The target is thioredoxin domain-containing protein 17 from Pterygota.

Target sequence: MVVQHNVKGYDEFIKLVGELEGSKQPIHVLFSGGKDEKGESWCPYCVKAEPVIHDALPKSPENSHFIHVDVGERAYWKDLNCPFRKDPNTHLVFLPTLLRWKSPQRLDGERCSNKDLVEMMFEDED

Starting nanobody binder, numbered sequentially along its chain: QVQLQESGGGLVQAGGSLRLSCAASGSISSIKAMGWYRQAPGKEREFVAGIYVGDYTLYADSVKGRFTISRDNDTVYLQMNSLKPEDTAVYYCAAREGPGIRTIRAVDYWGQGTQVTVSS

Folding the sequences together gives this model.
């Protein structure tokens, strides 16, 4: 079973990955644009990708972690000083981004809606 | 059934280049990922490079920036530049019907291997 987490914003994300430090299990992170009052992300590629990624979660190792990060509002994301863009461990350029924490493996943009690539992301070892 | 045929190995001086080819034949429509592994004498077989759906690629840290994997139809290539003596190994083409090629135990098909020898 995959341990699922939901955090909003950079500070919550950093706190959570700090708490998971030393875990022996993979940590996969989806960075997605924030959701409006109707629960839909302003990020069209994120809307397309989220169901594909959630359907693929069973391919992730038992007791692995999956973190859904709400990056925030569109204006916050577009600011080049956005901490998700500047942090060397995230260094985001596109939304959505699906990555394995502290690993070179990542998918961004429309690749996050490719079932085979998402399954590769969850199954493949480093 | 899938068959993989490697070619392009040989002897080369350090700093030189080689291009390996892997031609896939048979029931290849089921293949979702292909890649290269290598095995030096007395060492475990290790991942070198993979090419996936949509031409997504991954490389081992030891070859990143020097090797390039590519695909043209049913043939996968490994361009190896700036070769070093530690690149000496038998190089194996690998293919998998499932996603991901980095997990050696999940590889479905192997080629026979081609020797690459890099002299100092």
């Amino acid at each position: 079973m995959v341990v699922q987490h939901n955090v909003k914003g950079y500070d919550e994300f950093i706190k959570l990955v700090g708490e998971l430090e030393g875990s022996k299990q993979p940590i996969h992170v989806l960075f997605s644009g924030g959701k409006d009052e109707k629960g839909e992300s302003w990020c069209p590629y994120c809307v397309k990708a989220e169901p594909v990624i959630h359907d693929a979660l069973p391919k992730s190792p038992e007791n692995s972690h999956f973190i859904h990060v709400d990056v925030g509002e569109r204006a916050y994301w577009k600011d080049l000083n956005c901490p998700f863009r500047k942090d060397p461990n995230t260094h985001l350029v596109f939304l959505p981004t699906l990555l394995r924490w502290k690993s070179p493996q990542r998918l961004d943009g429309e690749r996050c809606s490719n079932k085979d690539l998402v399954e590769m992301m969850f199954e493949d070892e480093d | 059934q899938v068959q993989l045929q490697e070619s392009g190995g040989g002897l080369v001086q350090a700093g030189g280049s080689l291009r390996l080819s892997c031609a896939a034949s048979g029931s290849i429509s089921s293949i979702k990922a292909m890649g290269w592994y290598r095995q030096a004498p007395g060492k475990e077989r290790e991942f070198v490079a993979g090419i996936y759906v949509g031409d997504y690629t991954l490389y081992a840290d030891s070859v990143k920036g020097r090797f390039t994997i590519s695909r043209d139809n049913d043939t996968v290539y490994l361009q190896m530049n700036s070769l070093k003596p530690e690149d000496t190994a038998v190089y194996y083409c690998a293919a998998r019907e499932g996603p991901g090629i980095r997990t050696i135990r999940a590889v479905d098909y192997w080629g026979q291997g081609t020797q690459v020898t890099v002299s100092s």

All structures and effects described here come from computed models assessed at the binding interface, not from measurements.

## Trial 1: G100S

The binder's G100, in CDR3, only grazes the target's M120 and D124. Does the G100S variant bind more tightly than the starting design?

Yes, it is predicted to bind more tightly, and it becomes the parent sequence. S100 rests against the target's M120 and D124 and hydrogen-bonds to E123, while the binder's T103 rearranges its hydrogen bonds. Serine probably helps by offering a small hydroxyl-bearing side chain to an acidic patch.

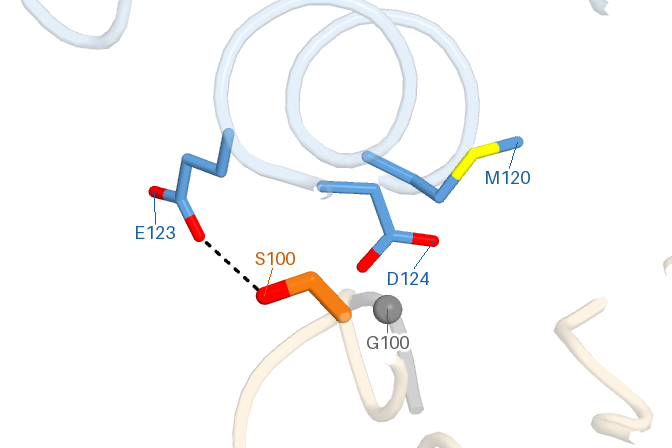
G100S beside the target's M120, E123 and D124, with the old residue gray, the new one orange and target residues blue. Dashes in these pictures mark polar contacts in a single prediction; a bond that most other predictions lack is treated as absent in the text.

## Trial 2: G54D and Y56D

In the binder's CDR2, G54 brushes the target's R111, while Y56 lies against L107, R111, L117 and M120 and hydrogen-bonds to the R106 backbone. Do G54D and Y56D do anything to binding?

Yes, they greatly weaken predicted binding, and the parent sequence stays. No reliable complex emerges. Replacing an aromatic ring with a charge beside hydrophobic residues is a plausible cause, though the edits cannot be judged separately.

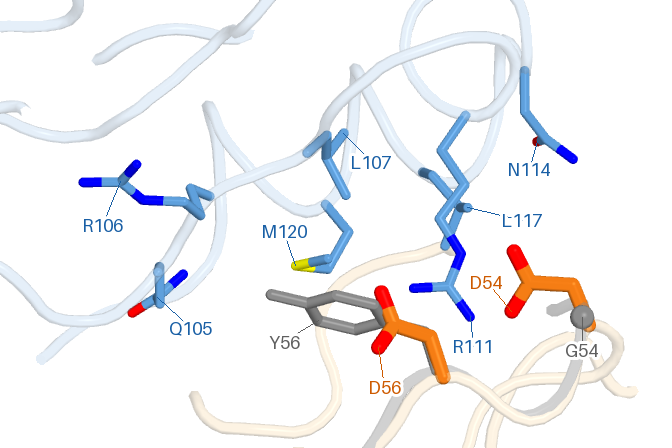
G54D and Y56D laid onto the parent's pose, near the target's R106, L107, R111, L117 and M120.

## Trial 3: Y52N and I101F

The binder's Y52 touches the target's M120 and hydrogen-bonds to D124, which also bonds to the backbone of the binder's I101. Does the Y52N/I101F variant lose or gain affinity?

It loses much of its predicted affinity and is dropped. Its placement on the target is uncertain. Asparagine may lack the tyrosine's reach, or phenylalanine may be hard to accommodate in CDR3.

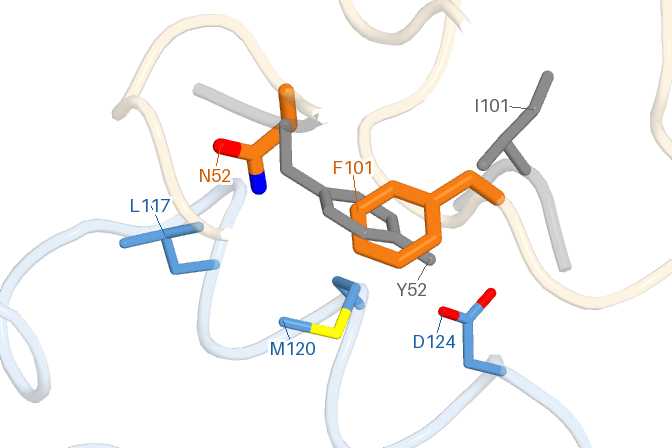
Y52N and I101F laid onto the parent's pose, with the target's L117, M120 and D124.

## Trial 4: Y56F and P99N

The binder's Y56 covers the target's patch around L107 and L117 and bonds to the R106 backbone; P99, in CDR3, leans on D116, E119 and M120. Do Y56F and P99N reduce the binder's hold?

Yes, the predicted hold is greatly reduced, so neither edit is kept. The model finds no convincing binding position. Phenylalanine lacks tyrosine's hydroxyl and asparagine lacks proline's rigidity, and either loss could matter.

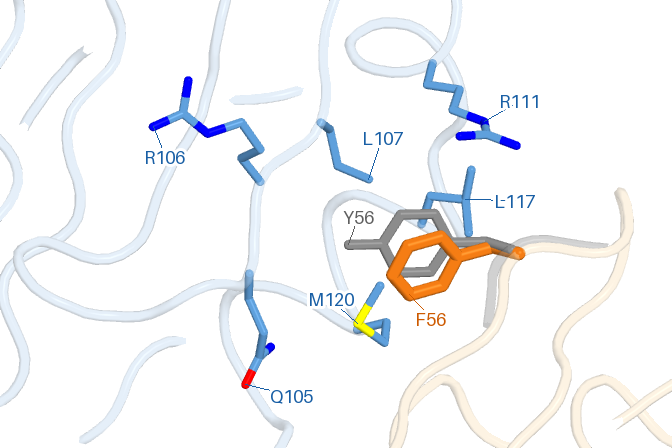
Y56F laid onto the parent's pose, among the target's Q105, R106, L107, R111, L117 and M120.

## Trial 5: L58Y and S100Y

The binder's L58, in CDR2, touches the target's Q105, while S100 sits against M120 and D124 and bonds to E123. True or false: L58Y with S100Y would favor binding.

False; the pair is predicted to strongly disfavor binding and is set aside. No dependable pose results. A large ring may not fit where serine does, although L58Y could also contribute.

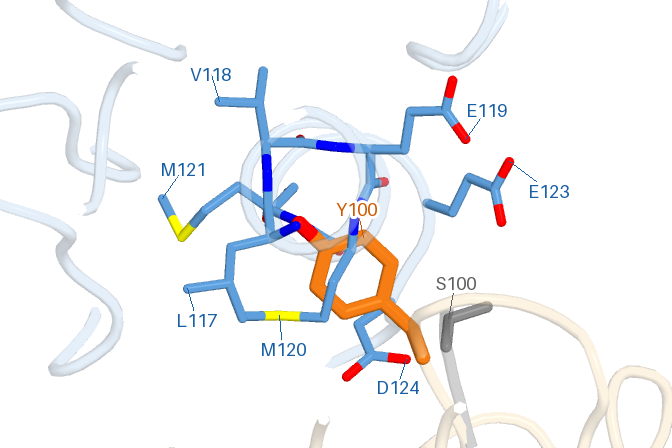
S100Y laid onto the parent's pose, near the target's E119, M120, E123 and D124.

## Trial 6: G54M and T103R

The binder's G54 makes only glancing contact with the target's R111. T103, in CDR3, touches E125 and hydrogen-bonds to the E123 backbone. Does the G54M/T103R variant bind more tightly than the parent sequence?

Yes, it is predicted to bind much more tightly, and both edits carry forward. M54 nestles against the target's R111, N114 and L117, and its backbone hydrogen-bonds to R111. R103 lies along E123 and E125, forming a salt bridge with the latter. Added nonpolar contact and complementary charge both plausibly help, but their shares are unknown.

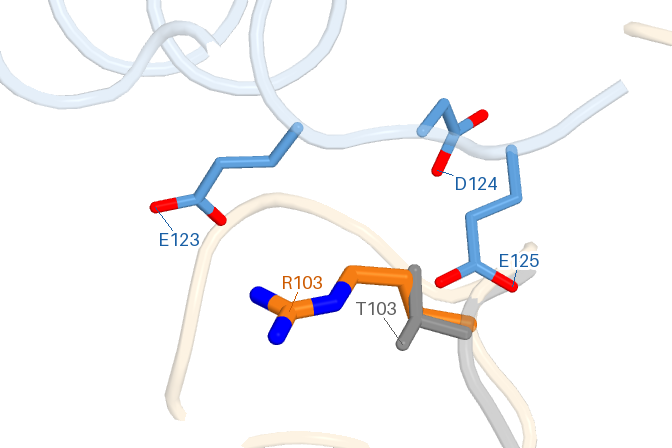
T103R with the target's E123, D124 and E125.

## Trial 7: I101L and I104V

In CDR3, the binder's I101 now just skims the target's D124, and I104 has no lasting contact with the target. Do I101L and I104V do anything to binding?

Not really; the predicted effect is about neutral, and the parent sequence stands. L101 makes a backbone hydrogen bond to the target's D124, while V104 stays clear of the interface. These conservative swaps probably matter little because neither side chain grips the target.

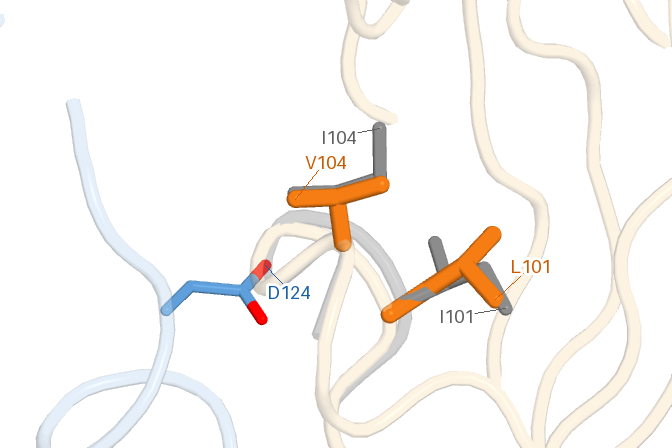
I101L and I104V, with the target's D124.

## Trial 8: S100T

The binder's S100 now hydrogen-bonds to the target's D124. Does the S100T variant lose or gain affinity?

It loses predicted affinity, so serine stays. T100 touches the target's M120, E123 and D124 but makes no hydrogen bond. Elsewhere, the binder's R96 loses its salt bridge to E123, and Y52 and V53 lose some packing. The extra methyl group seems to disturb a snug site.

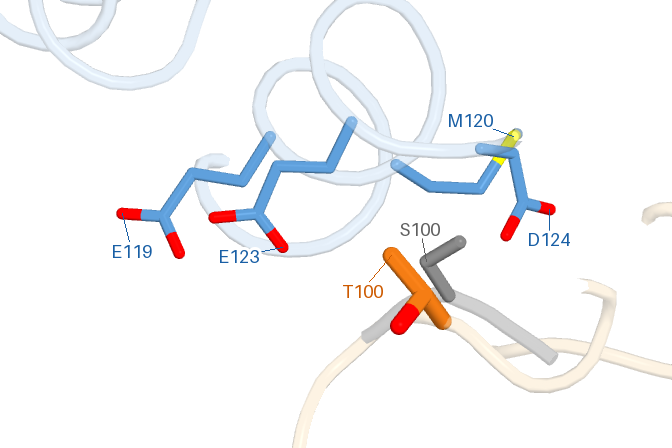
S100T beside the target's E119, M120, E123 and D124.

## Trial 9: R102V and R103Q

The binder's R102 runs along the target's D124, E125 and D126, making hydrogen bonds that involve the backbones. R103 touches E123 and pairs with E125. Do R102V and R103Q reduce the binder's hold?

Yes, the modelled hold is far weaker, and both arginines remain. The variant cannot be placed with confidence. Stripping positive charge from the loop facing the target's acidic C-terminal tail is a likely reason.

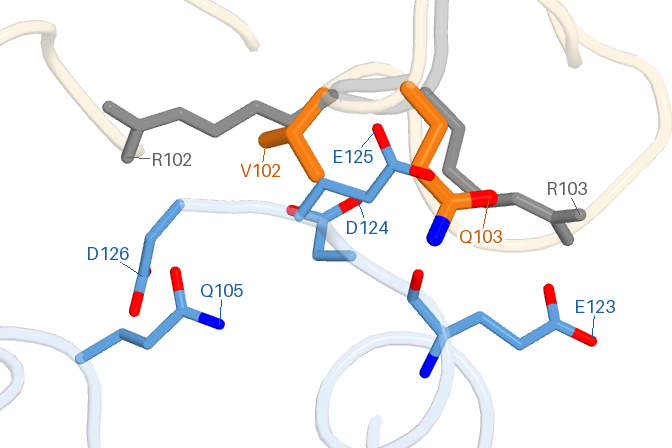
R102V and R103Q laid onto the parent's pose, near the target's E123, D124, E125 and D126.

## Trial 10: L58R and I101L

The binder's L58 contacts only the target's Q105, and I101 lightly touches D124. True or false: L58R with I101L would favor binding.

True, according to the prediction, and this variant becomes the parent sequence. R58 still touches the target's Q105, but also forms salt bridges with D124 and D126 and hydrogen-bonds to the E125 backbone. The L101 backbone bonds to D124, and the binder's Y56 gains a hydrogen bond to Q105. Arginine looks the likelier contributor, since I101L was part of a neutral pair in trial 7.

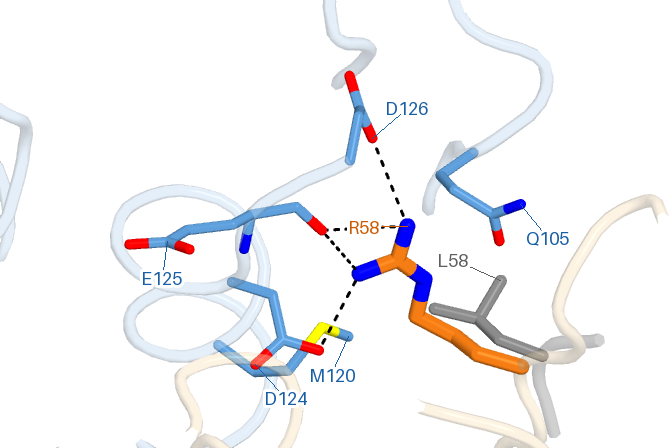
L58R with the target's Q105, M120, D124, E125 and D126.

## Trial 11: P99Y and R103K

The binder's P99 now rests on the target's D116, and R103 lies against E123 and E125. Does the P99Y/R103K variant bind more tightly than the parent sequence?

No; predicted binding is much weaker, and the edits are discarded. No trustworthy pose appears. Lysine preserves the charge, so suspicion falls on tyrosine altering the loop's shape, though arginine's broader tip may matter too.

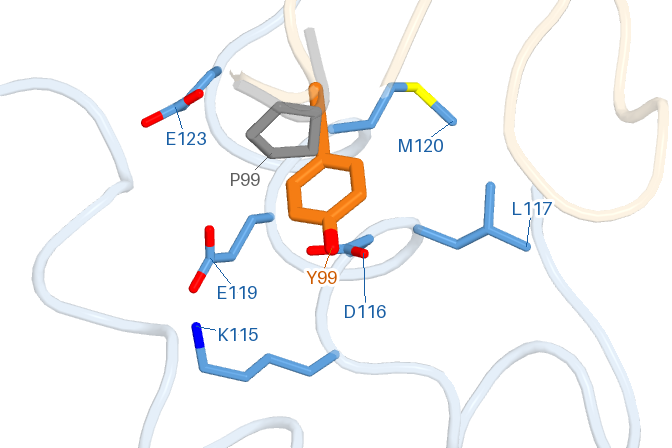
P99Y laid onto the parent's pose, near the target's D116, E119, M120 and E123.

## Trial 12: M54L and P99K

The binder's M54 fits against the target's R111, N114 and L117, with a backbone bond to R111, while P99 touches D116. Do M54L and P99K do anything to binding?

Yes, they sharply weaken it in the model, leaving the parent sequence unchanged. The binding position becomes unclear. Lysine might seem suited to the target's D116, but proline's backbone constraint may count for more. Branched leucine could also fit less well than flexible methionine.

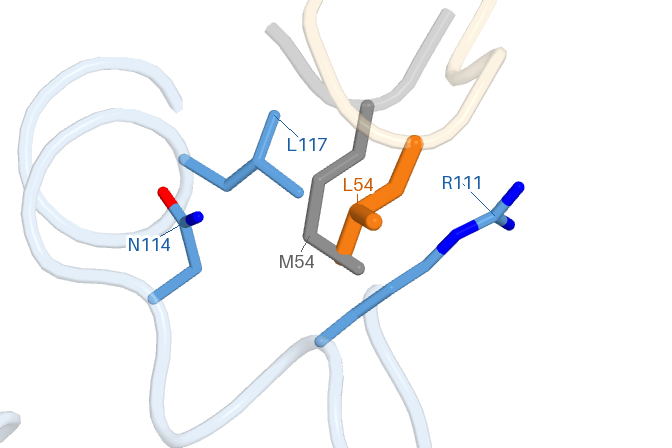
M54L with the target's R111, N114 and L117.

## Trial 13: K32Q and L101F

The binder's K32, in CDR1, forms a salt bridge with the target's D116, and the L101 backbone bonds to D124. Does the K32Q/L101F variant lose or gain affinity?

It is predicted to lose a great deal and is not kept. The model settles on no clear complex. Neutral glutamine cannot form the salt bridge, but phenylalanine at binder position 101 also accompanied the loss in trial 3, so either edit may be responsible.

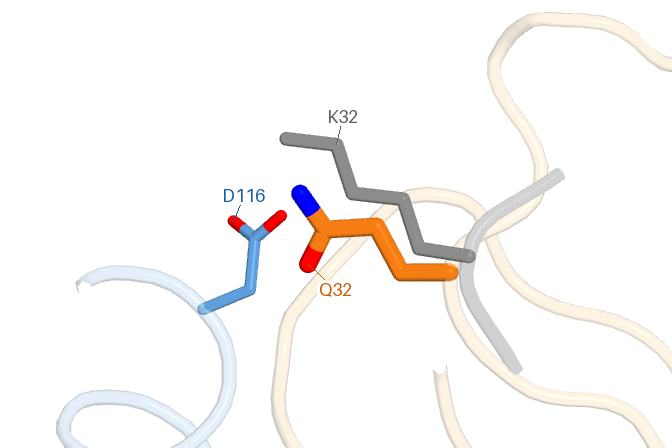
K32Q laid onto the parent's pose, with the target's D116.

## Trial 14: R58L

The binder's R58 touches the target's Q105, pairs with D124 and D126, and bonds to the E125 backbone. Does R58L reduce the binder's hold?

Yes, the predicted hold falls steeply, so arginine stays. L58 retains only the contact with the target's Q105, and the binder's Y56 loses its hydrogen bond to that residue. Because L101 is still present, this reversal isolates R58 and supports crediting it for the gain in trial 10, probably through its charge and reach.

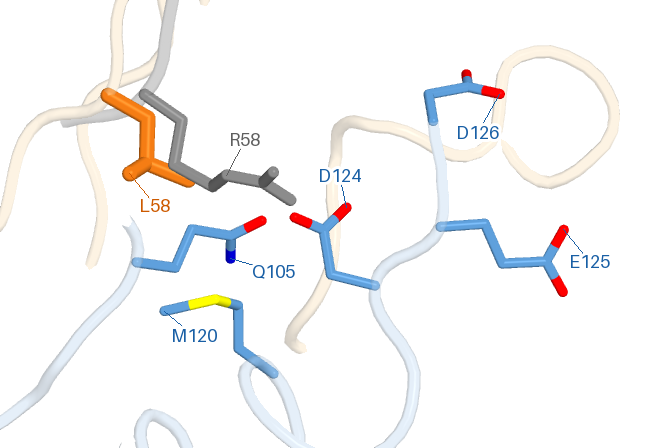
R58L beside the target's Q105, M120, D124, E125 and D126.

## Trial 15: Y52R and P99S

The binder's Y52 lies against the target's M120 and D124, hydrogen-bonding to the latter, and P99 meets D116. True or false: Y52R with P99S would favor binding.

False; the computed effect is strongly unfavorable, and the parent sequence remains. The pose is unresolved. Arginine could in principle pair with the target's D124, but it may not replace the ring against M120, and serine may loosen CDR3.

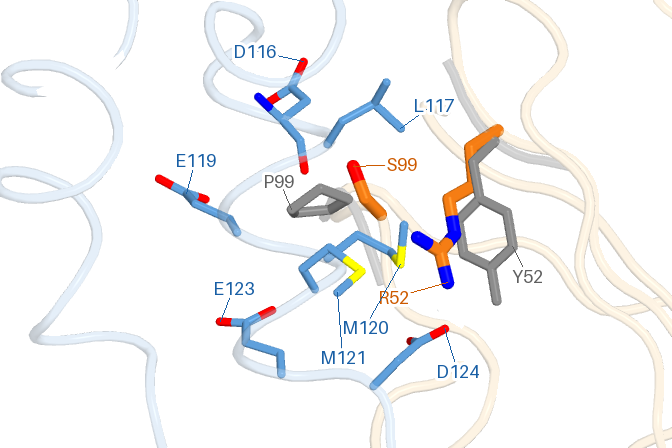
Y52R and P99S laid onto the parent's pose, near the target's D116, M120, E123 and D124.

## Trial 16: V53T and P99T

The binder's V53, in CDR2, touches the target's D116 and L117, and P99 also contacts D116. Does the V53T/P99T variant bind more tightly than the parent sequence?

No; binding is expected to be far weaker, and neither edit survives. There is no well-supported pose. Threonine at binder position 53 would bring a polar group near the target's L117. Losing proline is also suspect, as every variant lacking P99 so far has fared this way.

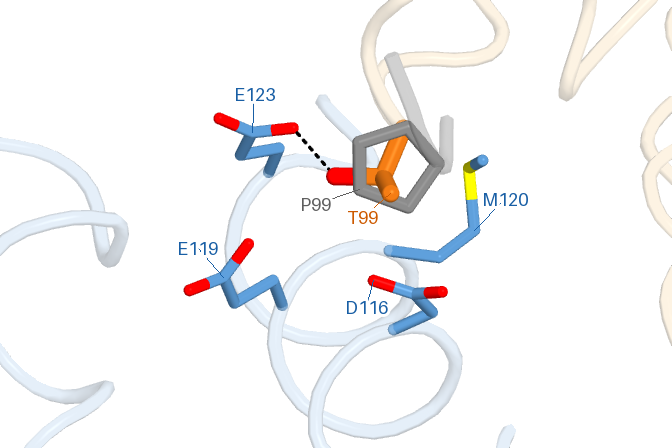
P99T with the target's D116, E119, M120 and E123.

## Trial 17: R58F and R103P

The binder's R58 spans the target's Q105 and the tail from D124 to D126, while R103 touches E123 and E125. Do R58F and R103P do anything to binding?

Yes, they weaken predicted binding substantially and are dropped. F58 lies against the target's P104 and Q105, and P103 touches only E125. The binder's R102 gains a salt bridge to D124, but this apparently cannot make up for the lost arginines.

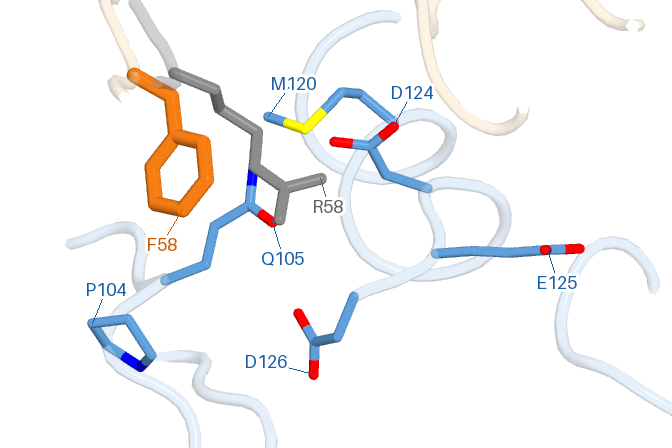
R58F with the target's P104, Q105, M120, D124, E125 and D126.

## Trial 18: R58M and R103S

The binder's R58 makes salt bridges with the target's D124 and D126, and R103 lies alongside E123 and E125. Does the R58M/R103S variant lose or gain affinity?

It loses heavily in predicted affinity and is not carried forward. M58 touches only the target's Q105, S103 hardly reaches E125, and the binder's Y52 lets go of D124. Methionine is long but uncharged, which suggests that length alone is not enough at position 58, though R103S may add to the loss.

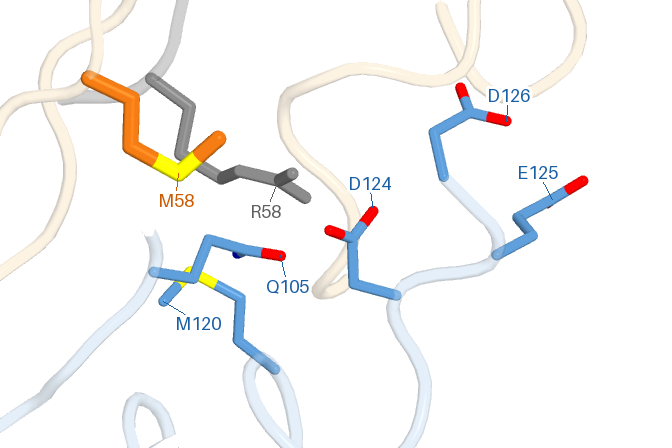
R58M near the target's Q105, M120, D124, E125 and D126.

## What this target wants from a binder

The best design overall comes from trial 10. It carries G54M, L58R, G100S, I101L and T103R, has a confidently modelled interface, and is predicted to bind far better than the starting design.

Final sequence: QVQLQESGGGLVQAGGSLRLSCAASGSISSIKAMGWYRQAPGKEREFVAGIYVMDYTRYADSVKGRFTISRDNDTVYLQMNSLKPEDTAVYYCAAREGPSLRRIRAVDYWGQGTQVTVSS

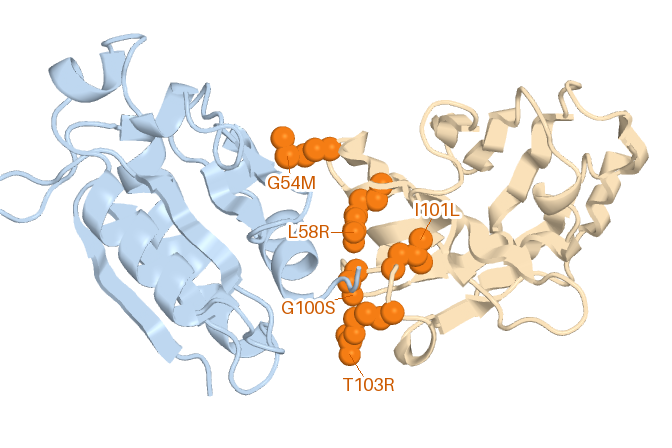
The whole final complex, with the target pale blue, the binder pale orange and side chains that differ from the start as orange spheres.

The predictions favor positive charge facing the target's acidic tail, E123 to D126. The clearest case is the binder's R58, supported by R102 and R103. The binder's K32 similarly pairs with the target's D116.

Against the target's L107, R111, L117 and M120, they favor nonpolar and aromatic surface from the binder's Y52, V53, M54 and Y56, with the tyrosines also supplying hydrogen bonds. These preferences rest on contacts and paired edits, so individual contributions are uncertain.

In the binder's CDR3, they favor a small hydroxyl side chain at position 100, where serine beats both glycine and threonine. Proline at 99 appears worth keeping, although it is never replaced alone. Position 101 contacts the target through its backbone and accepts isoleucine or leucine.

The predictions argue against removing the binder's arginines or interface tyrosines, replacing P99, or putting bulky aromatic rings at positions 100 and 101.